Side-chain changes in a helical minibinder against a plectin/eS10 domain

A tryptophan on a loop between two strands was the landmark of this site, which also offered a patch of aromatic and aliphatic side chains and several acidic residues. The target was a plectin/eS10 N-terminal domain-containing protein from Pleistophoridae.

Target sequence: MKLTREEMLTIKKYFFREGVCLVEEKSGQIHSELEINDKEVMKFMISLVSKGFARKQFVWRHAYFFITDDGIDALKKDLALDENEMPTTHLESNLNVGYAVEHEEKLV

The binder had 91 residues in three helices, with helix 2 lying against the target's strands and helix 3 meeting the tryptophan.

Starting sequence: DEEEEDEEEIRRLIRQIMRLAREIKRILRRRRRRGEDDERDRWIRYKLRAILKQLKRIKRRRDEDKEEIKEQLKELLKLAEELKEELEESQ

A model of the two together, with the target as the first chain:
């Protein structure tokens, strides 16, 4: 299976926006947020690590990928983004823990 | 009942992780307003976001093996504790 150009663009936009990408190890399933095959997402994110655009951390059956400063610069250029655009994790509002807890409890 | 005890422990672990996340967010917010935000704060934000994303995934899969869920939550709790300690050392 091979990523399409559109799928690669989707992953790049997602990773730039979120600053993080979680991929379940050894999963043949569809990534819950990207809706792209987990194996292909994993391969793509590993290539970003090789280029220095991401850092990888392993936590219980998941690979956590975190965007680097080099990755921010590279993806801005690749996606032709405005210099004022930054990952949402640089904004305090994305860390609204109280809202996330309340919202998740209602969905359970 | 063992299932009720498992569910209660899972809820307790989630509450502990969320409490730590709120404390970390509060510290990060205060530091940003004071102009003290740095590269380490950025990495802590990324890791905290990853913890919250993983909690969402665990909540959706609560009908899986309860022992595996508890182990995942204990690992997340440990990570959250490490983030708080790292942040307090920078103060």
């Amino acid at each position: 299976m091979k990523l399409t150009r559109e799928e690669m663009l989707t992953i790049k936009k997602y990773f730039f926006r979120e600053g993080v990408c979680l991929v379940e190890e050894k999963s043949g399933q569809i990534h819950s947020e990207l809706e792209i095959n987990d194996k292909e997402v994993m391969k793509f994110m590993i290539s970003l690590v090789s280029k220095g655009f991401a850092r990888k951390q392993f936590v219980w059956r998941h690979a956590y990928f975190f965007i680097t400063d080099d990755g921010i610069d590279a993806l801005k250029k690749d996606l032709a983004l405005d210099e004022n655009e930054m990952p949402t994790t640089h904004l305090e509002s994305n860390l609204n823990v109280g809202y996330a807890v309340e919202h998740e409890e209602k969905l359970v | 009942d063992e299932e009720e005890e498992d569910e209660e422990e899972i809820r307790r672990l989630i509450r502990q992780i969320m409490r730590l996340a709120r404390e970390i967010k509060r510290i990060l917010r205060r530091r940003r307003r004071r102009g003290e935000d740095d590269e380490r704060d950025r990495w802590i934000r990324y890791k905290l976001r990853a913890i919250l994303k993983q909690l969402k995934r665990i909540k959706r899969r609560r009908d899986e093996d309860k022992e595996e869920i508890k182990e995942q939550l204990k690992e997340l709790l440990k990570l959250a504790e490490e983030l708080k300690e790292e942040l307090e050392e920078s103060q």

All structures and binding outcomes here were computed, not measured. Each variant was made from the running best, initially the starting design, and every change was in the binder.

1. Arg33Tyr replaced a helix 1 arginine that had no steady contact with the target. The binder was predicted to end up binding about as well as before. The tyrosine found no lasting partner either, which probably explained the indifference, and the change was not kept.

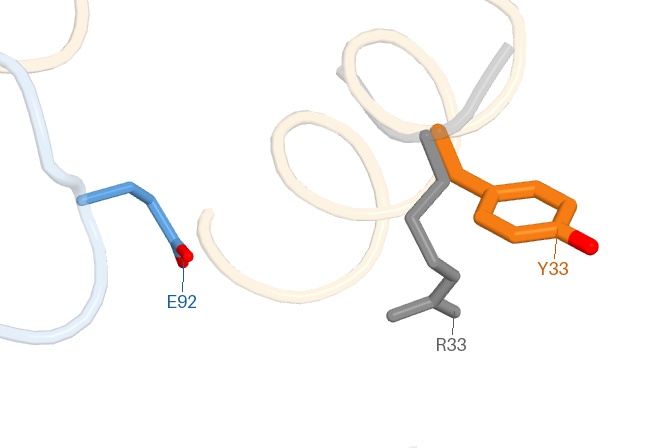
Arg33Tyr near target Glu92, with the old side chain in gray, the new one in orange and the target in blue. Each close-up shows one of several predicted models, with close polar atoms joined by dashes; the description keeps to bonds found in a majority of the models.

2. Arg42Met removed a helix 2 arginine that formed a salt bridge with target Asp69. Against the running best, this variant was modelled as binding more weakly. It could not be placed reliably on the target, but methionine has no charge, so the lost ion pair was a plausible cause.

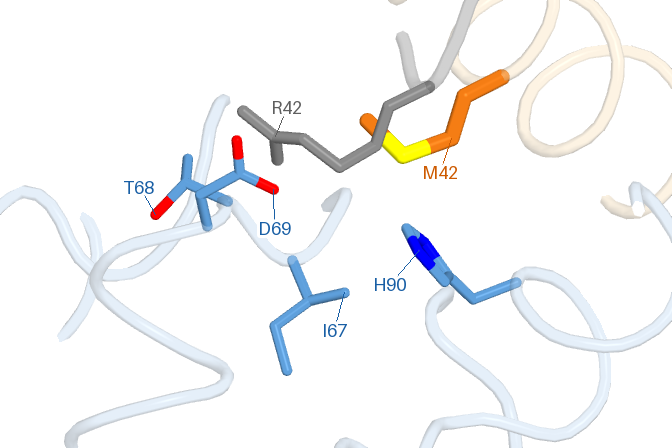
Arg42Met with target Ile67, Thr68, Asp69 and His90.

3. Tyr46Glu/Arg49Met/Glu75Asp spanned helices 2 and 3. Tyr46 had rested on target Gly19, Val20, Phe66, Ile67 and Thr89; Arg49 had paired with target Glu18 and touched Val20 and Thr89; Glu75 had met target Trp60. Estimated affinity was far lower than that of the running best, with no trustworthy pose. A charge on the hydrophobic patch and a lost salt bridge could both have contributed.

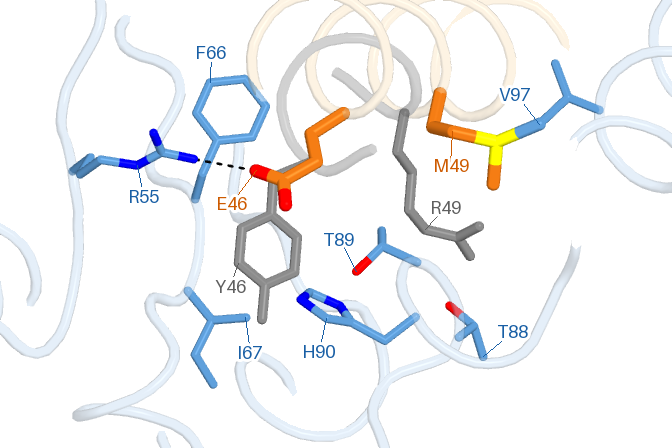
Arg49Met and Tyr46Glu with target Phe66, Ile67 and Thr89.

4. Lys47Glu reversed the charge of a helix 2 residue lying against target Phe66. Predicted binding ended up far worse, and the binder's position became uncertain. Lysine can lay its long hydrocarbon stem on an aromatic ring, and a shorter, negative side chain may have suited that ring poorly.

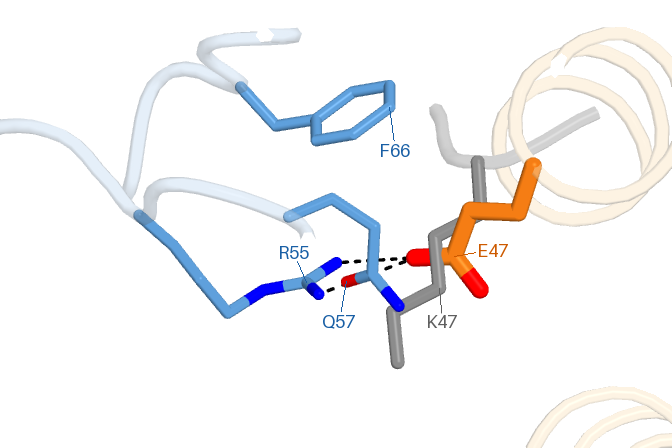
Lys47Glu with target Arg55, Gln57 and Phe66.

5. Tyr46Leu/Lys53Thr changed the tyrosine on the hydrophobic patch and a helix 2 lysine that hydrogen-bonded to target Tyr14, paired with Glu18 and Glu33, and touched Val20 and Leu22. The variant was predicted to bind far more tightly and became the running best. Leu46 retained target Gly19, Val20, Phe66 and Thr89, while Thr53 touched only Leu22. Binder Arg57 and Arg60 now paired with target Glu33, and Arg57 gained Ser32 but lost its hydrogen bond to His62. Smaller side chains may have let the helix settle better, though neither change could be credited alone.

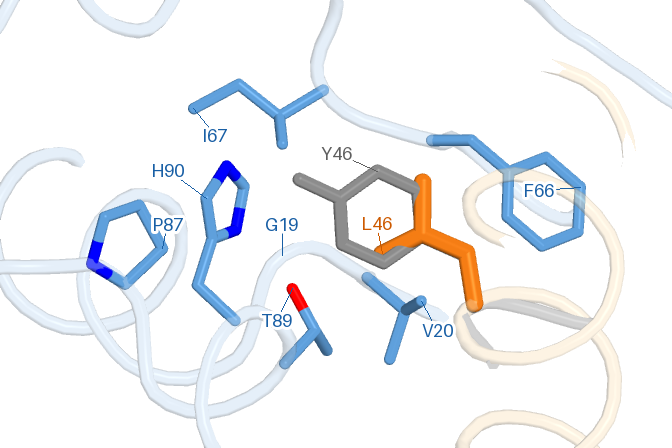
Tyr46Leu with target Gly19, Val20, Phe66 and Thr89.

6. Arg22Gln/Ala50Ile altered a helix 1 arginine with no stable partner and a helix 2 alanine nestled against target Tyr64 and Phe66. Affinity was estimated to be far below that of the running best. No dependable complex emerged, but branched isoleucine may have been too bulky beside those rings.

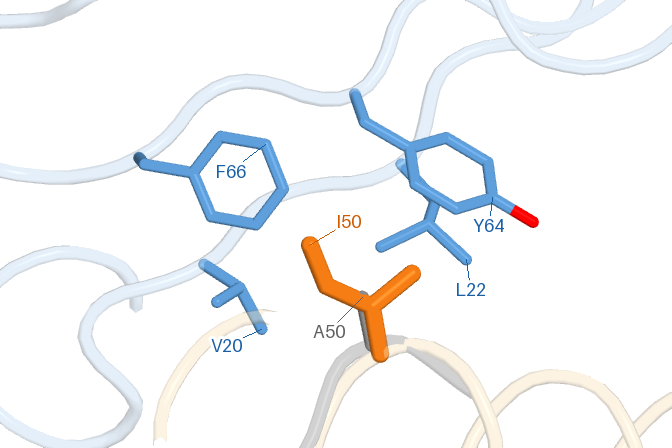
Ala50Ile laid onto the earlier design's pose, with target Val20, Leu22, Tyr64 and Phe66.

7. Arg49Lys/Gln72Ala changed the arginine paired with target Glu18 and a helix 3 glutamine resting on target Trp60. Modelled binding ended up about the same, so the running best stayed. In a shifted pose, Lys49 kept target Glu18 and Val20, and Ala72 still reached Trp60. New hydrogen bonds elsewhere may have offset losses such as the bridge from binder Arg60 to target Glu33.

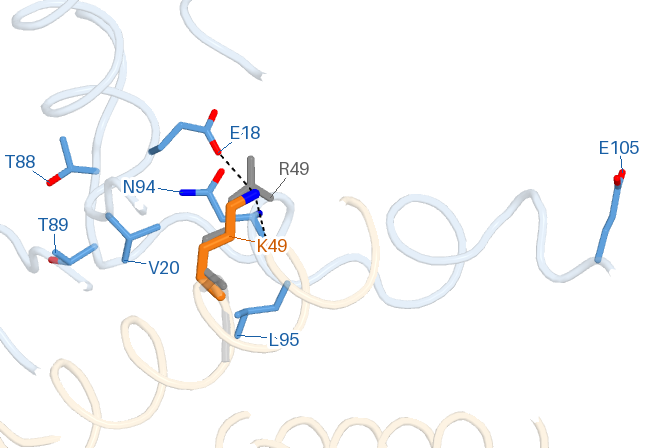
Arg49Lys with target Glu18, Val20 and Thr89.

8. Leu46Tyr/Ala50Gly/Glu71Val restored tyrosine on the hydrophobic patch, removed the methyl touching target Tyr64 and Phe66, and replaced a helix 3 glutamate on target Trp60. Compared with the running best, the variant was predicted to bind more weakly. Val71 still touched Trp60, while Gly50 made only a backbone hydrogen bond to Tyr64. Lost packing, glycine's low helix propensity or the larger tyrosine could each have mattered.

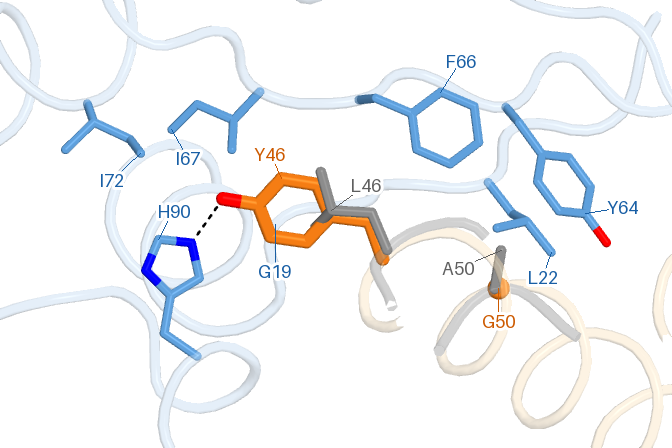
Leu46Tyr and Ala50Gly with target Gly19, Tyr64, Phe66 and Ile67.

9. Lys47Gly/Gln54Asn/Glu71Gln altered the lysine on target Phe66, a helix 2 glutamine that touched target Leu22 and hydrogen-bonded to His62, and the glutamate on Trp60. Estimated affinity fell far below that of the running best, leaving the geometry unresolved. Glycine offered no side chain to the ring, and asparagine may have been too short for the hydrogen bond.

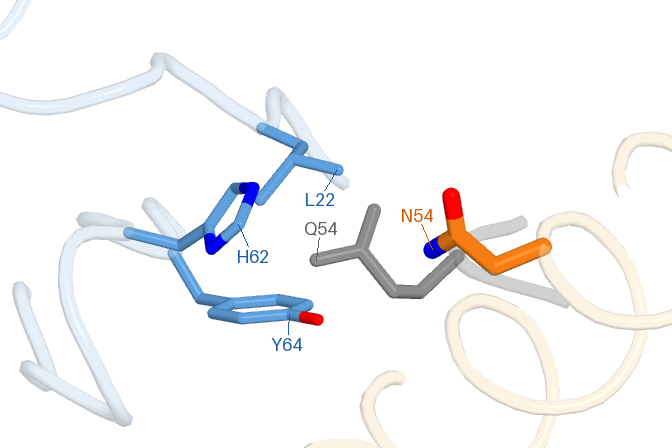
Gln54Asn with target Leu22, His62 and Tyr64.

10. Lys56Pro/Gln72Ile replaced a helix 2 lysine that grazed target Val101 and the glutamine on target Trp60. The binder was expected to bind far worse and had no reliable pose. Proline lacks the backbone hydrogen that a helix needs, so distortion of helix 2 was the likelier explanation.

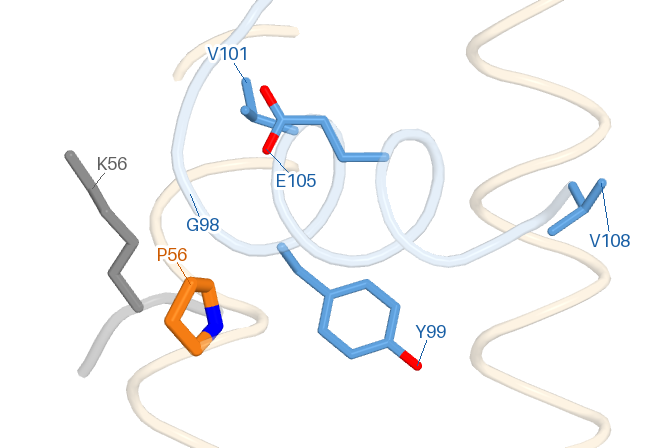
Lys56Pro with target Tyr99, Val101 and Glu105.

11. Leu46Met/Lys47Met/Glu68Arg changed two neighbours of target Phe66 and a helix 3 glutamate that touched target Trp60 and paired with target Arg61. Set against the running best, the variant was computed to bind far more weakly. Its contacts were uncertain; turning a salt bridge into a meeting of positive charges probably hurt, as might the methionines.

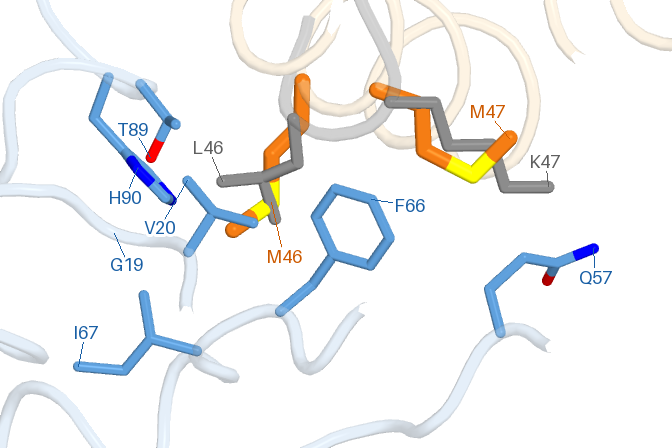
Leu46Met and Lys47Met with target Val20, Gln57 and Phe66.

12. Arg22Leu/Arg57Glu replaced the unengaged helix 1 arginine and a helix 2 arginine that hydrogen-bonded to target His31 and the Leu22 backbone, touched Leu22 and Ser32, and paired with Glu33. Affinity was estimated to be far lower, and no convincing arrangement was found. Glutamate would probably have broken that network and repelled target Glu33.

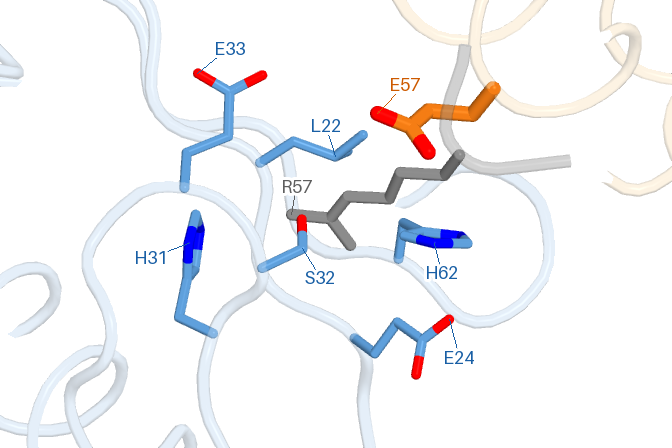
Arg57Glu with target Leu22, His31, Ser32 and Glu33.

13. Thr53Ala/Lys56Arg/Gln72Glu changed residues that respectively rested on target Leu22, brushed Val101 and lay against Trp60. Predicted binding ended up far worse. Without a dependable structure the cause stayed open, though reduced packing on Leu22 and an extra negative charge among helix 3's glutamates were candidates.

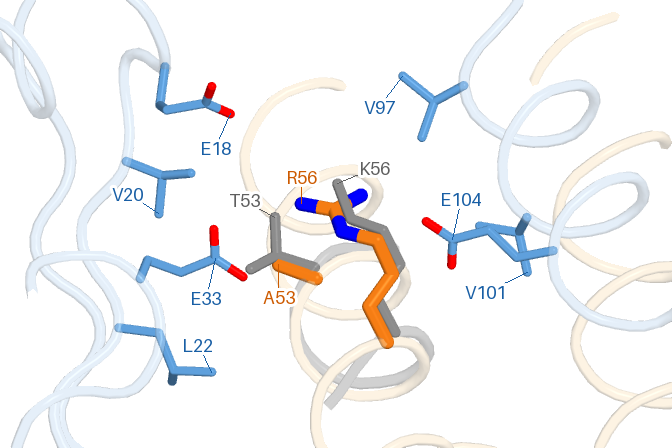
Lys56Arg and Thr53Ala with target Leu22, Glu33 and Val101.

14. Arg22Glu/Arg32Leu lay in helix 1, where Arg22 had no steady partner and Arg32 paired with target Glu92 and hydrogen-bonded to the His90 backbone. Variant and running best were predicted to bind about equally, and the changes were not kept. Leu32 still touched target Glu92, suggesting that the polar links had added little, as is common for exposed ones.

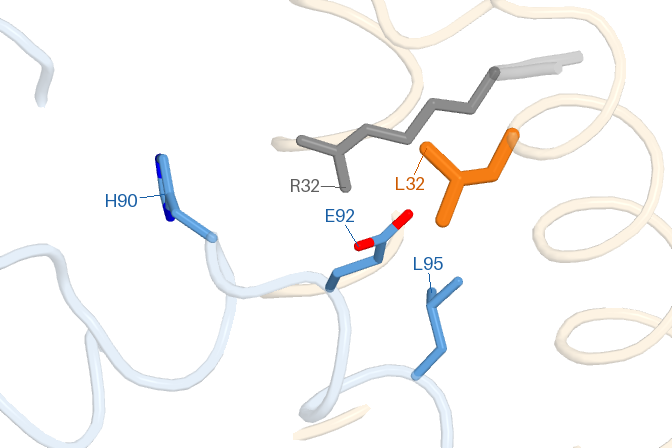
Arg32Leu with target His90, Glu92 and Leu95.

15. Leu79Phe enlarged a helix 3 residue that scarcely reached target Gln57 and Tyr64. Estimated affinity was higher, and this variant became the running best. Phe79 packed against target Gln57, Val59 and Tyr64, and binder Arg11 gained contact with target Leu107. The ring probably filled space that leucine had left open.

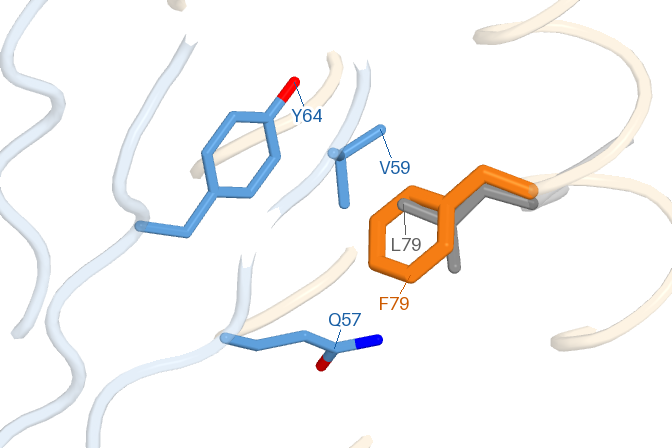
Leu79Phe with target Gln57, Val59 and Tyr64.

16. Ala50Glu/Glu71Leu replaced the alanine against target Tyr64 and Phe66 and a glutamate on target Trp60. The binder was modelled as binding far worse and could not be positioned with confidence. A larger, charged side chain probably fitted badly against the two rings, consistent with a preference for alanine there.

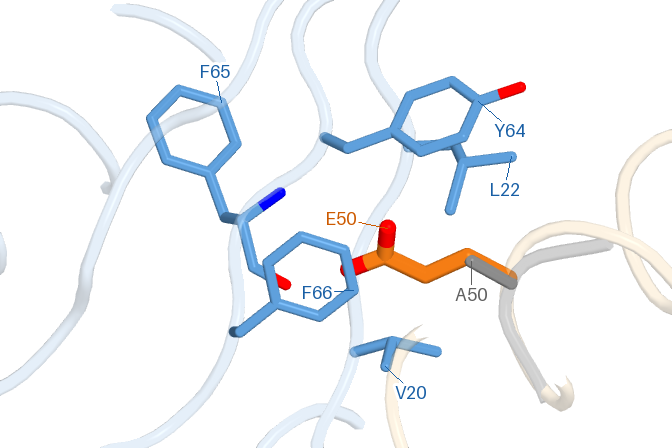
Ala50Glu laid onto the earlier design's pose, with target Val20, Leu22, Tyr64 and Phe66.

17. Met18Thr/Lys25Asn/Glu75His changed a helix 1 methionine on target Val97, a helix 1 lysine on target Leu95 and Asn96, and a helix 3 glutamate on target Trp60. The variant was predicted to bind more tightly than the running best and replaced it. Thr18 and Asn25 only skimmed target Glu104 and Leu95, respectively, while His75 stayed on Trp60. Binder Phe79 lost target Gln57, and binder Glu39 approached the like-charged target Asp69. These contacts did not explain the gain, although histidine may have suited the tryptophan better.

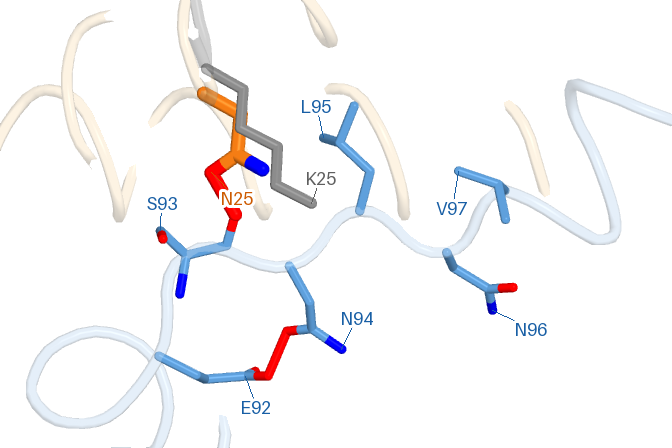
Lys25Asn with target Leu95, Asn96 and Val97.

18. Arg22Glu/Arg62Val/Glu71Gln changed an arginine by now paired with target Glu104, a loop arginine without steady contact, and a glutamate on target Trp60. Estimated affinity was close to that of the running best, which stayed. Glu22 touched target Val97, Val62 remained free and Gln71 kept Trp60, suggesting that the Glu104 bridge was dispensable.

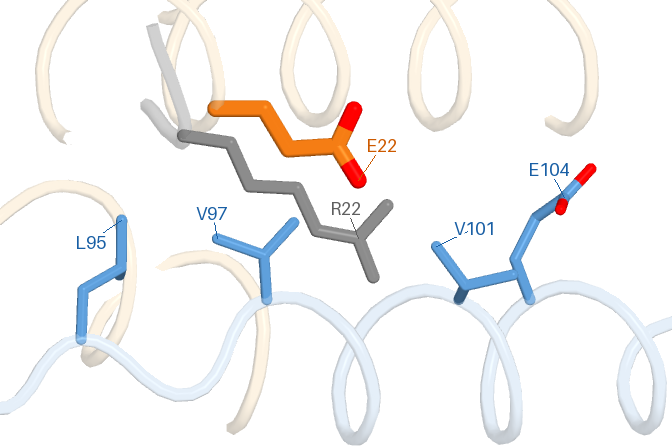
Arg22Glu with target Leu95, Val97, Val101 and Glu104.

19. Glu71Gln alone neutralized that helix 3 glutamate on target Trp60. Predicted binding ended up much as before, and the change was not kept. Glutamine preserved the contact, so packing here apparently did not require a charge.

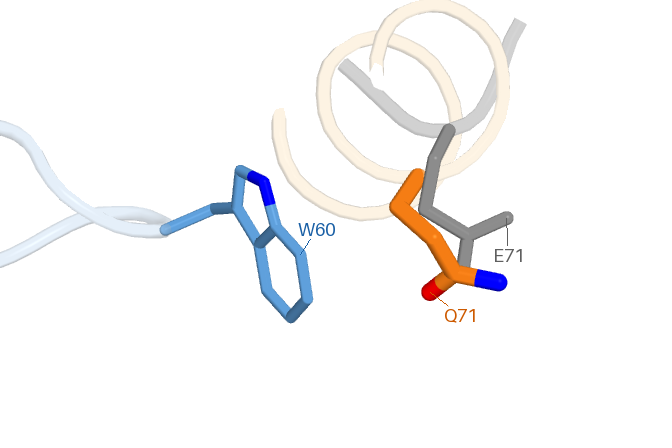
Glu71Gln with target Trp60.

The best design overall was variant 17, carrying Met18Thr/Lys25Asn/Tyr46Leu/Lys53Thr/Glu75His/Leu79Phe. It had a confidently modelled interface and was predicted to bind far better than the start.

Final sequence: DEEEEDEEEIRRLIRQITRLAREINRILRRRRRRGEDDERDRWIRLKLRAILTQLKRIKRRRDEDKEEIKEQLKHLLKFAEELKEELEESQ

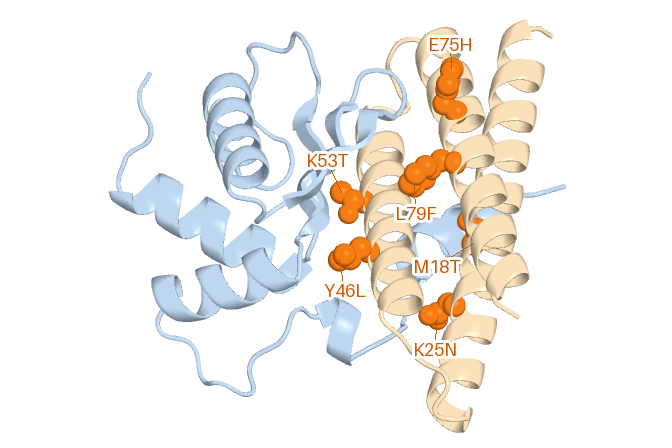
The final complex, with the target in pale blue, the binder in pale orange and side chains that differ from the start as orange spheres.

The predictions favored compact side chains where helix 2 crossed target Val20, Leu22, Tyr64 and Phe66: binder Leu46 and Thr53, which arrived together, and Ala50, flanked by Trp43, Lys47 and the hydrogen-bonding Gln54. Around this centre they favored complementary charges: binder Arg42 for target Asp69, arginine or lysine at 49 for target Glu18, Arg57 for target Glu33, and Glu68 for target Arg61. On helix 3 they favored phenylalanine at 79 against target Val59 and Tyr64, with binder positions 68, 71, 72 and 75 gathered around target Trp60.

They disfavored methionine at binder position 42 and glutamate at 47. Less certainly, since these came in combinations, they argued against replacing Ala50, shortening Gln54, placing acids at 46 or 57, reversing the charge at 68 and putting proline in helix 2. Binder positions 22, 32, 33 and 62 accepted changes with little predicted effect.